Target, a cAMP phosphodiesterase from Synechococcales (possibly a single domain of it): MVPVVMARDATDSKSASNDDIFLYSGIGSSYVCNARAAGIEFPKAVGIAAATYVQVLNGRHGGQVASAGNEKLSNEQLFAGAEFQVITGALQYCPKDVPTDVKSRVEEAIKRTKQKASE

Starting binder, a nanobody: EVQLVESGGGLVQPGGSLRLSCTASGMNFFLSETGWYRQAPGNQRELAATITNNGGTNYADSVKGRFTISRDKNTVYLQMNSLKPEDTAVYYCHLEIIRLLSDNIDYWGQGTQVTVSS

The two are predicted to dock like this:
Amino acid sequence: MVPVVMARDATDSKSASNDDIFLYSGIGSSYVCNARAAGIEFPKAVGIAAATYVQVLNGRHGGQVASAGNEKLSNEQLFAGAEFQVITGALQYCPKDVPTDVKSRVEEAIKRTKQKASE
Amino acid sequence: EVQLVESGGGLVQPGGSLRLSCTASGMNFFLSETGWYRQAPGNQRELAATITNNGGTNYADSVKGRFTISRDKNTVYLQMNSLKPEDTAVYYCHLEIIRLLSDNIDYWGQGTQVTVSS
């Protein structure tokens, strides 16, 4: 646990802004790319980056994200969001370091959400 | 813990309308699908309507043209028009969070009763 990101009093908590999310996801994605270049397995690199991201969201923001309605999100929700952002960022920044099966999984997930809109 | 809170159920005559609501926090933060399933006595739970975080919708054939799913931020609505006795069921709000490296996460509400009878 990183002491400098300890949780604040609920009255002092601020939801993570879009700028905060952009910064944290960028740091997490950069970590994944560097970890992959150093030979770390992709799931482990993502797991560490996402867990760190969640700790920052809980510690500095009380588990609250402005774009998600400012309500405290569960650790499961925070991790799912962090995972999604870190992986999609890695696809943008270091696509060759992302396993092919993960690329396919991301494409399938995006297609699923878009194709339902097409009828 | 995550709580899905449904409202809007009740008793209505055939041909009537009801509007269901459910709050499903976090839909815009991650890949997700939210919507409504229903279960009549003696039947299996079945999909009625879903909507994704990107706005994609899906309807069961039995409700197409009569039901409309929509959302506003973290609230999902089901507008049910031209209600029939066969629409009588418990309606459950559902949130599915799509995971990229593991199994998806599912959340269910406690259900709200919709009864269509003369």
């Amino acid at each position: 646990m990183v002491p400098v990101v300890m949780a604040r009093d609920a009255t002092d908590s601020k939801s993570a802004s879009n700028d905060d999310i952009f910064l944290y996801s960028g740091i997490g994605s950069s970590y994944v790319c560097n970890a992959r270049a150093a030979g770390i397995e992709f799931p482990k690199a993502v797991g560490i980056a996402a867990a760190t991201y969640v700790q920052v969201l809980n510690g500095r923001h009380g588990g609250q994200v402005a774009s998600a309605g400012n309500e405290k999100l569960s650790n499961e929700q925070l991790f799912a969001g962090a995972e999604f952002q870190v992986i999609t960022g890695a696809l943008q920044y270091c696509p060759k370091d992302v396993p092919t099966d993960v690329k396919s999984r991301v494409e399938e997930a995006i297609k699923r959400t878009k194709q339902k809109a097409s009828e | 813990e995550v709580q899905l809170v449904e409202s809007g159920g009740g008793l209505v005559q055939p041909g009537g309308s009801l509007r269901l609501s459910c709050t499903a926090s976090g839909m815009n933060f991650f890949l997700s699908e939210t919507g409504w399933y229903r279960q009549a006595p003696g039947n299996q739970r079945e999909l009625a309507a879903t909507i994704t975080n990107n706005g994609g919708t899906n309807y069961a054939d039995s409700v197409k043209g009569r039901f409309t799913i929509s959302r506003d931020k973290n609230t999902v609505y089901l507008q049910m028009n031209s209600l029939k006795p066969e629409d009588t069921a418990v309606y459950y709000c559902h949130l599915e969070i799509i995971r990229l490296l593991s199994d998806n996460i599912d959340y269910w509400g406690q259900g709200t009763q919709v009864t269509v009878s003369s």

The site was largely helical. Target residues E76 to I87 formed its middle, bordered by the V65 to S74 loop, by F42, P43 and V46, and by the stretch from V102 to A117. The nanobody began with CDR1 near target L78 and F84, CDR2 against target T113, and CDR3 reaching from target E76 to V102. Numbering is sequential along each chain and follows no antibody scheme.

All structures and effects described here are predictions from a structural model, plausible but untested. Each mutant was built on the incumbent, the best design up to that point, and compared with it.

## Mutant 1: L31S

The binder bearing L31S was predicted to outperform the starting design, and became the incumbent. In CDR1, the small serine still packed against target F84, as leucine had. Nearby, binder F29 added packing with target Y53 and L57 and a backbone hydrogen bond to target Q85, so the benefit may have come from the loop settling differently.

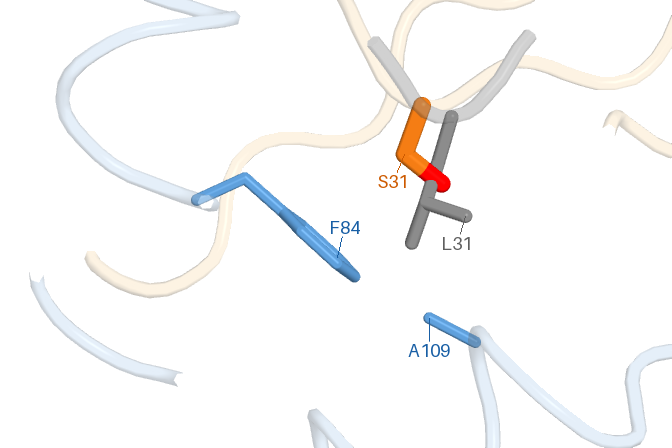
L31S beside target F84 and A109, with the old side chain in gray, the new one in orange and target residues in blue. Dashes in these pictures mark polar contacts in a single prediction; only those that persist from model to model count as bonds in the text.

## Mutant 2: S31L/T34I/N54E

For the S31L/T34I/N54E variant, the modelled interface bound better, and all three mutations were carried forward. The restored leucine touched target T113 as well as F84. In CDR2, E54 packed on target T113, where the incumbent's asparagine had made no steady contact, and binder G56 gained a backbone hydrogen bond to the same threonine. Position 34 had no lasting contact in either form. Closer engagement of T113 may have helped, but no single mutation could be credited.

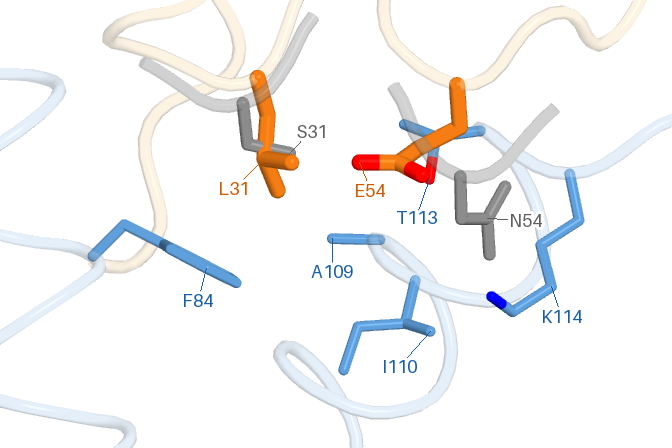
N54E and S31L with target F84, A109, I110, T113 and K114.

## Mutant 3: L31F/R99K/L101A

As a result of L31F/R99K/L101A, much predicted affinity was lost. In CDR3, L101 had packed among target P43, V46, I87 and V102, a nonpolar patch that alanine was too short to fill. K99 kept its positive charge but lost arginine's salt bridge to target E83 and its packing on F79. F31 held target F84 and exchanged T113 for A109. The CDR3 losses seemed the likeliest causes.

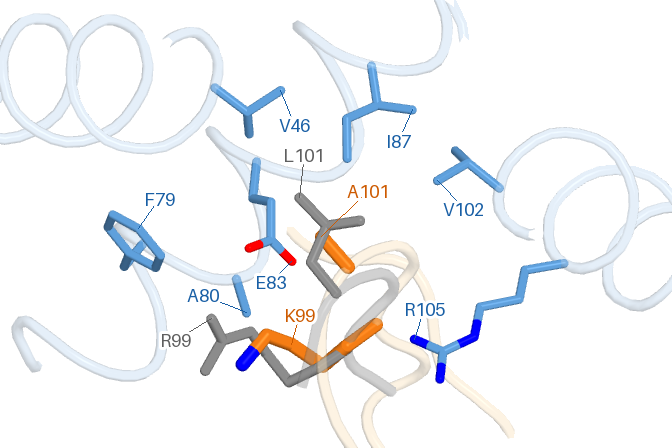
L101A and R99K among target V46, F79, A80, E83, I87, V102 and R105.

## Mutant 4: F30H/L31I/L100W

The binder bearing F30H/L31I/L100W underperformed the incumbent in the prediction. H30 kept phenylalanine's packing on target Q77 and A80 and added a hydrogen bond to Q77, while I31 matched leucine's contacts. W100 spread further than leucine, reaching target A109. However, binder N28 and N74 lost their hydrogen bonds to the target loop at S67 and A68. Local gains may have come at the expense of the overall fit.

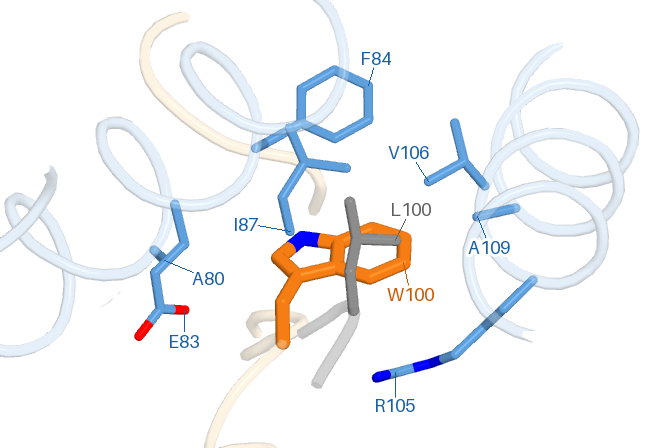
L100W with target A80, E83, F84, I87, R105, V106 and A109.

## Mutant 5: F29I/L31R/Y107W

For the F29I/L31R/Y107W variant, computed binding was far worse. Binder F29 had nestled among target L57, V65, L73, L78 and G81, whereas the smaller isoleucine reached only L73 and Q77. R31 stayed on target F84 and hydrogen-bonded to T113. In CDR3, W107 lacked the tyrosine hydroxyl and lost the hydrogen bond to target E76. The underfilled hydrophobic pocket probably contributed.

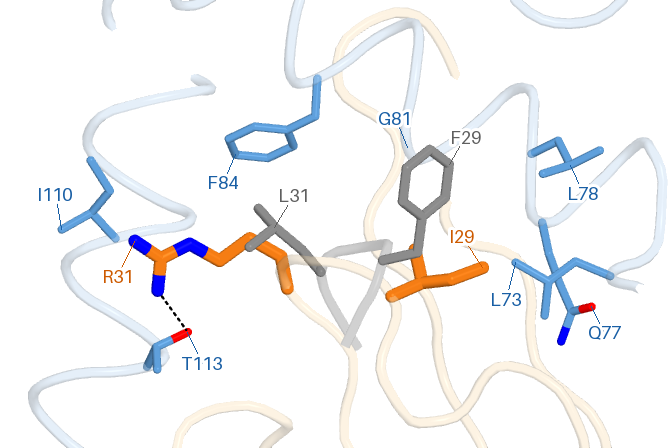
F29I and L31R with target L73, Q77, L78, G81, F84, I110 and T113.

## Mutant 6: G56R/L100P/Y107F

With G56R/L100P/Y107F, predicted affinity fell. Proline has no backbone NH to donate, and P100 lost leucine's backbone hydrogen bond to target E83, along with packing on I87. F107 could not hydrogen-bond to target E76. R56 traded glycine's backbone bond with target T113 for a bond to the R112 backbone, and brought positive charge close to target K116. Any of these could have cost something.

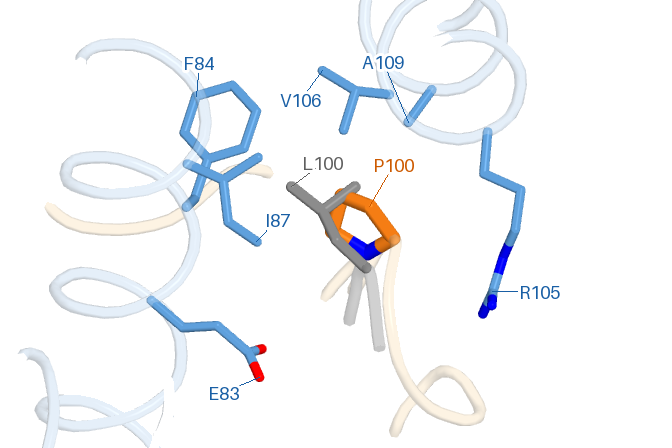
L100P with target E83, F84, I87, R105, V106 and A109.

## Mutant 7: G26D

The binder bearing G26D was predicted to fall short of the incumbent. This CDR1 glycine had only grazed target A68, L73 and Q77, and aspartate merely brushed S67. Its neighbours suffered more: binder S25 lost contacts with target E71 and Q77, and binder N28 its bond to the S67 backbone. Although binder F29 gained contacts, glycine's flexibility may have allowed a better placement of the loop.

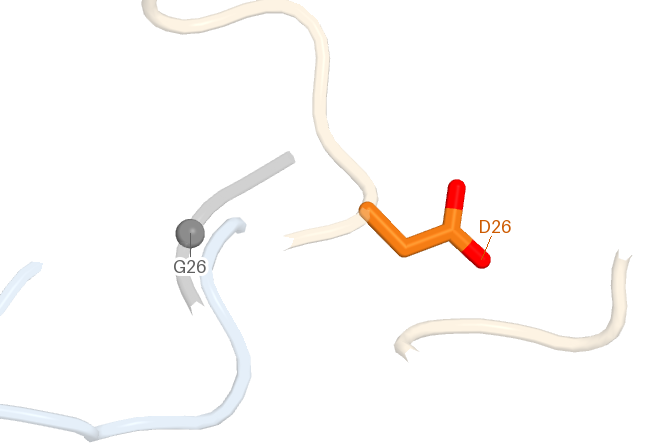
G26D, with the old binder laid onto the new pose and no target residue close enough to be drawn.

## Mutant 8: I97D

For the I97D variant, predicted binding was far worse, and the binder could not be placed on the target with confidence. I97, in CDR3, had only lightly touched target Q77 and A80, so lost contacts hardly explained the result. The isoleucine may have supported the loop's shape in a way that a charged aspartate could not.

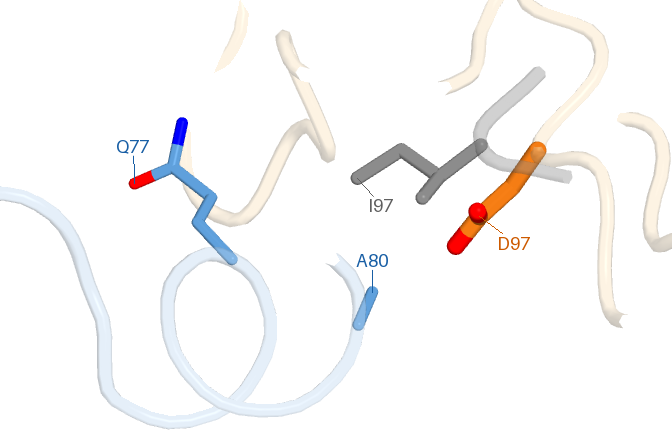
I97D near target Q77 and A80.

## Mutant 9: N28D/E54G/Y107R

As a result of N28D/E54G/Y107R, predicted affinity was gained, and this mutant became the incumbent. R107 replaced tyrosine's hydrogen bond to target E76 with a salt bridge. G54 gave up side-chain packing on target T113, but it and binder N53 now bonded to that residue backbone to backbone, taking over from binder G56. D28 lost asparagine's bond to target S67. Charge pairing and a closer CDR2 backbone were both plausible, unseparated contributors.

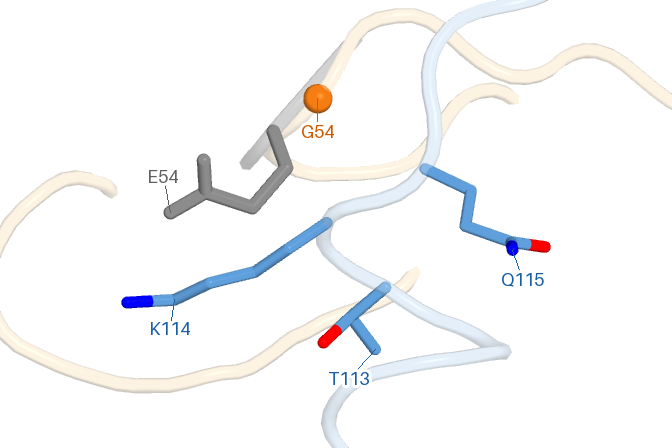
E54G beside target T113, K114 and Q115.

## Mutant 10: F29Y/G55T/N104P

The binder bearing F29Y/G55T/N104P was predicted to perform far below the incumbent. Y29 remained in the hydrophobic pocket but lost target L57, perhaps because its hydroxyl suited those surroundings poorly. P104 removed asparagine's hydrogen bond to target R105. T55 made a backbone bond to target T113 that glycine had not, yet binder L31 lost its packing on target A109 and T113.

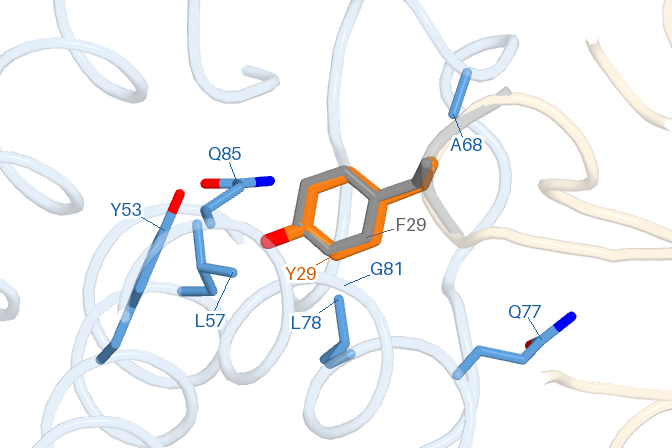
F29Y with target Y53, L57, A68, Q77, L78, G81 and Q85.

## Mutant 11: S102V

For the S102V variant, the modelled interface bound about as well as before, and the incumbent stayed. This CDR3 serine had only skimmed target R105, and valine made no steady contact. Binder R99 lost its packing on target F79 without evident cost. Position 102 seemed to contribute little through its side chain.

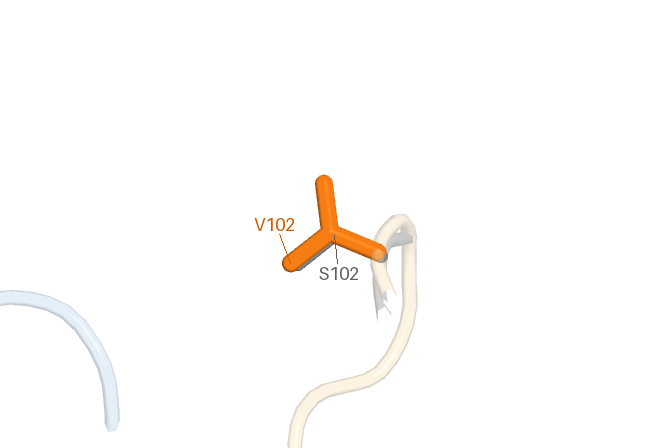
S102V, with no target residue near enough to be shown.

## Mutant 12: I97Y

Following I97Y, predicted affinity dropped sharply. Tyrosine packed on target E76 and Q77, where isoleucine had made only glancing contact with E76 and A80. But binder V2 lost its backbone hydrogen bond to target E76, and binder S25 its hydrogen bond to Q77. The ring may have displaced these framework residues. With both aspartate and tyrosine faring badly, the position appeared to need isoleucine's compact, nonpolar shape.

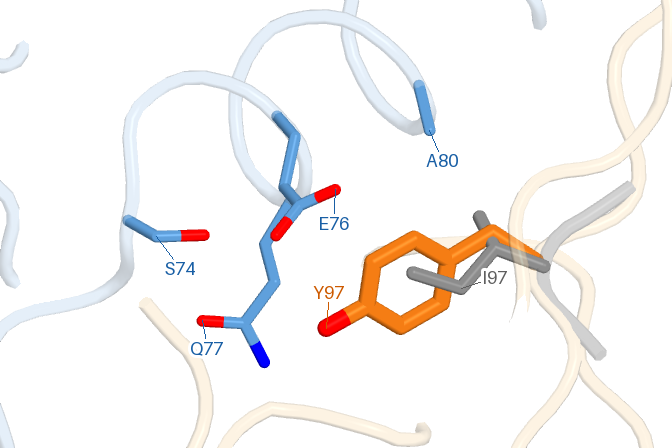
I97Y with target S74, E76, Q77 and A80.

## Mutant 13: D28N/G54N/I105P

The binder bearing D28N/G54N/I105P trailed the incumbent by a wide predicted margin. N28 recovered its bond to the target S67 backbone. N54 hydrogen-bonded to target T113, but the backbone pairing of binder positions 53 and 54 with that residue disappeared. In CDR3, P105 gave up most of isoleucine's contact with target E76. Either the altered CDR2 or a proline-stiffened CDR3 could have been responsible.

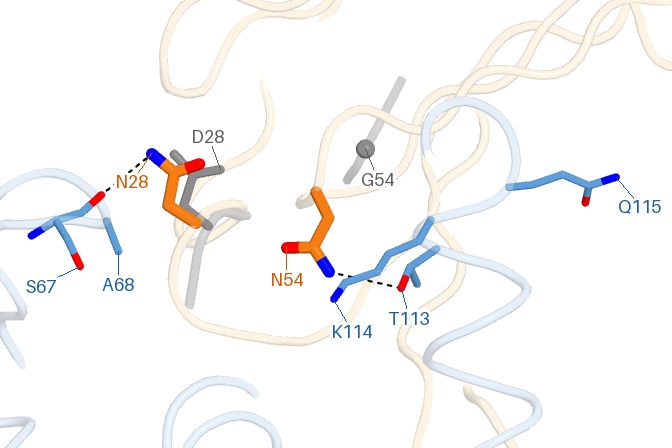
G54N and D28N with target S67, A68, T113, K114 and Q115.

## Mutant 14: G56Q/E96Q/R99Y

For the G56Q/E96Q/R99Y variant, binding was computed to be worse. In CDR3, Q96 lost glutamate's salt bridge to target R112, and Y99 lost arginine's to target E83, though it still packed on F79 and A80 and bonded to the E76 backbone. Q56 reached target K111 and R112, where glycine had only brushed Q115 to A117. The new neutral contacts apparently did not make up for the lost charge pairs.

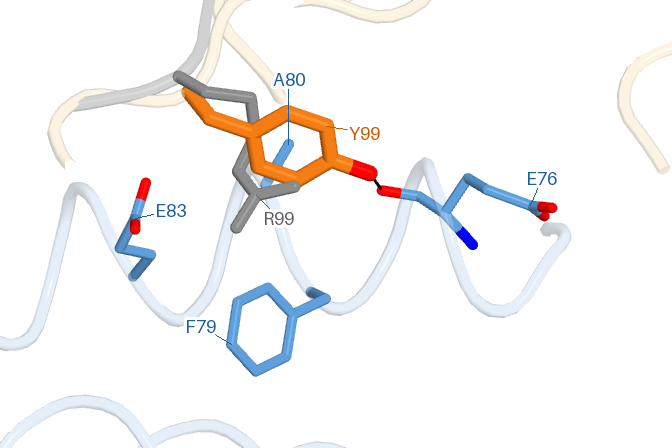
R99Y with target E76, F79, A80 and E83.

## Mutant 15: G54A/L101V/I105N

As a result of G54A/L101V/I105N, a large share of predicted affinity was lost. The shorter V101 packed only on target E83, abandoning leucine's contacts with F42, P43, V46, I87 and V102. A54 kept its backbone bond to target T113, although binder N53 did not, and N105 added a hydrogen bond to target E76. As with alanine earlier, the vacated patch at position 101 was the leading suspect.

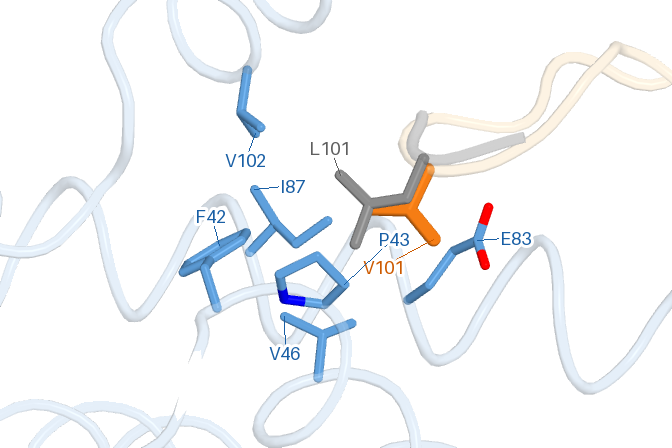
L101V with target F42, P43, V46, E83, I87 and V102.

## Mutant 16: G26W/R99N/L100I

The binder bearing G26W/R99N/L100I was predicted to underperform the incumbent. The short, neutral N99 lost the salt bridge to target E83 and the packing on F79. I100 preserved most of leucine's contacts. W26 found no steady partner, and binder S25 again lost a hydrogen bond to target Q77. The changes at 26 and 99 looked more damaging than the one at 100.

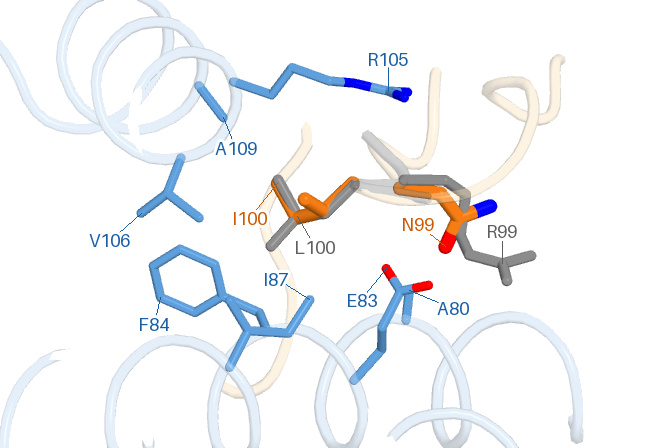
L100I and R99N with target A80, E83, F84, I87, R105, V106 and A109.

## Mutant 17: G26K/T52N/I98A

For the G26K/T52N/I98A variant, the modelled interface bound far worse. In CDR2, N52 still packed on target T113, but bonded to the backbone of R112 and Q115, where threonine had bonded to that of T113. K26 and A98 touched the target only faintly, like their predecessors. Binder S25 lost contacts with target E71 and Q77, echoing G26D, though the contacts did not fully explain so large a drop.

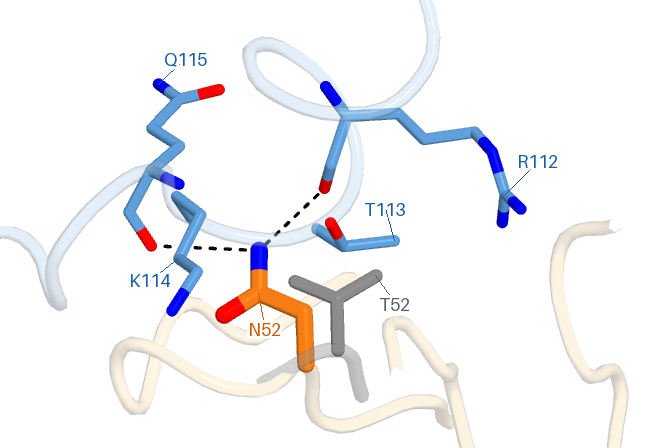
T52N beside target R112, T113, K114 and Q115.

## Mutant 18: D28Y

With D28Y, predicted affinity declined. Aspartate had lain at the edge of the interface, just touching target S67 and A68, and tyrosine only grazed S67. Nothing else changed among the contacts, which left the result unexplained.

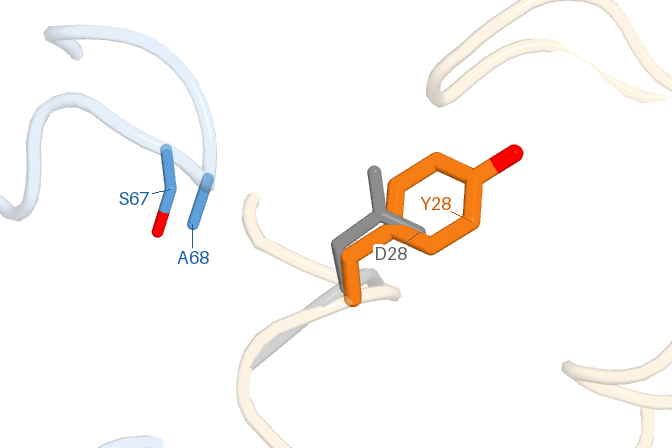
D28Y near target S67 and A68.

## Mutant 19: F30N/N53Y/I97F

The binder bearing F30N/N53Y/I97F fared far worse than the incumbent in the prediction, and its position on the target was too uncertain to read contacts from. The mutations removed the F30 ring that had packed on target Q77 and A80, added bulk where binder N53 had paired with target T113, and replaced I97. The last was suspect from the earlier single mutants, but was not isolated here.

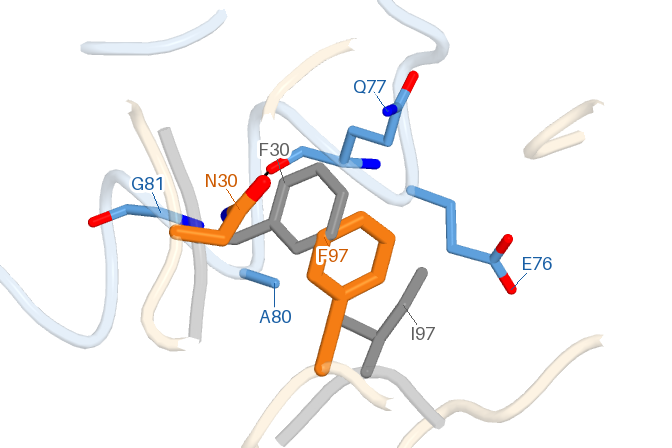
F30N and I97F with target E76, Q77, A80 and G81.

## The best design and its lessons

Mutant 9 was the best overall, with a confidently modelled interface and far better predicted binding than the start. Its net mutations were N28D/T34I/N54G/Y107R.

Its sequence: EVQLVESGGGLVQPGGSLRLSCTASGMDFFLSEIGWYRQAPGNQRELAATITNGGGTNYADSVKGRFTISRDKNTVYLQMNSLKPEDTAVYYCHLEIIRLLSDNIDRWGQGTQVTVSS

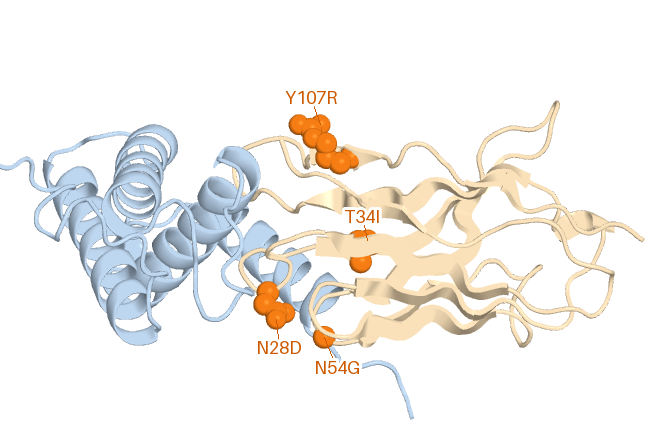
The whole final complex, with the target in pale blue, the binder in pale orange and side chains that differ from the start as orange spheres.

The predictions favored well-filled hydrophobic patches, although the evidence came from combined mutations. Binder position 29 did best with phenylalanine, among target L57, V65, L73 and L78, and position 101 with leucine, reaching target F42, P43, V46, I87 and V102. Between them, binder F30 covered target Q77 and A80, and binder L100 lay on target F84, I87 and V106 while its backbone bonded to E83. Position 31, beside target F84, accommodated serine or leucine.

Around this core, the predictions favored complementary charges: binder R99 against target E83, binder R107 against target E76, and binder E33 and E96 against target R112. They also favored a CDR2 with T52, N53 and G54, able to hydrogen-bond to the backbone of target T113.

The changes to avoid, on these predictions, were shortening binder residue 29 or 101, breaking the salt bridges, and placing proline in CDR3. Binder G26, D28 and especially I97 were also best left alone, since single replacements lowered predicted binding even though these residues hardly touched the target.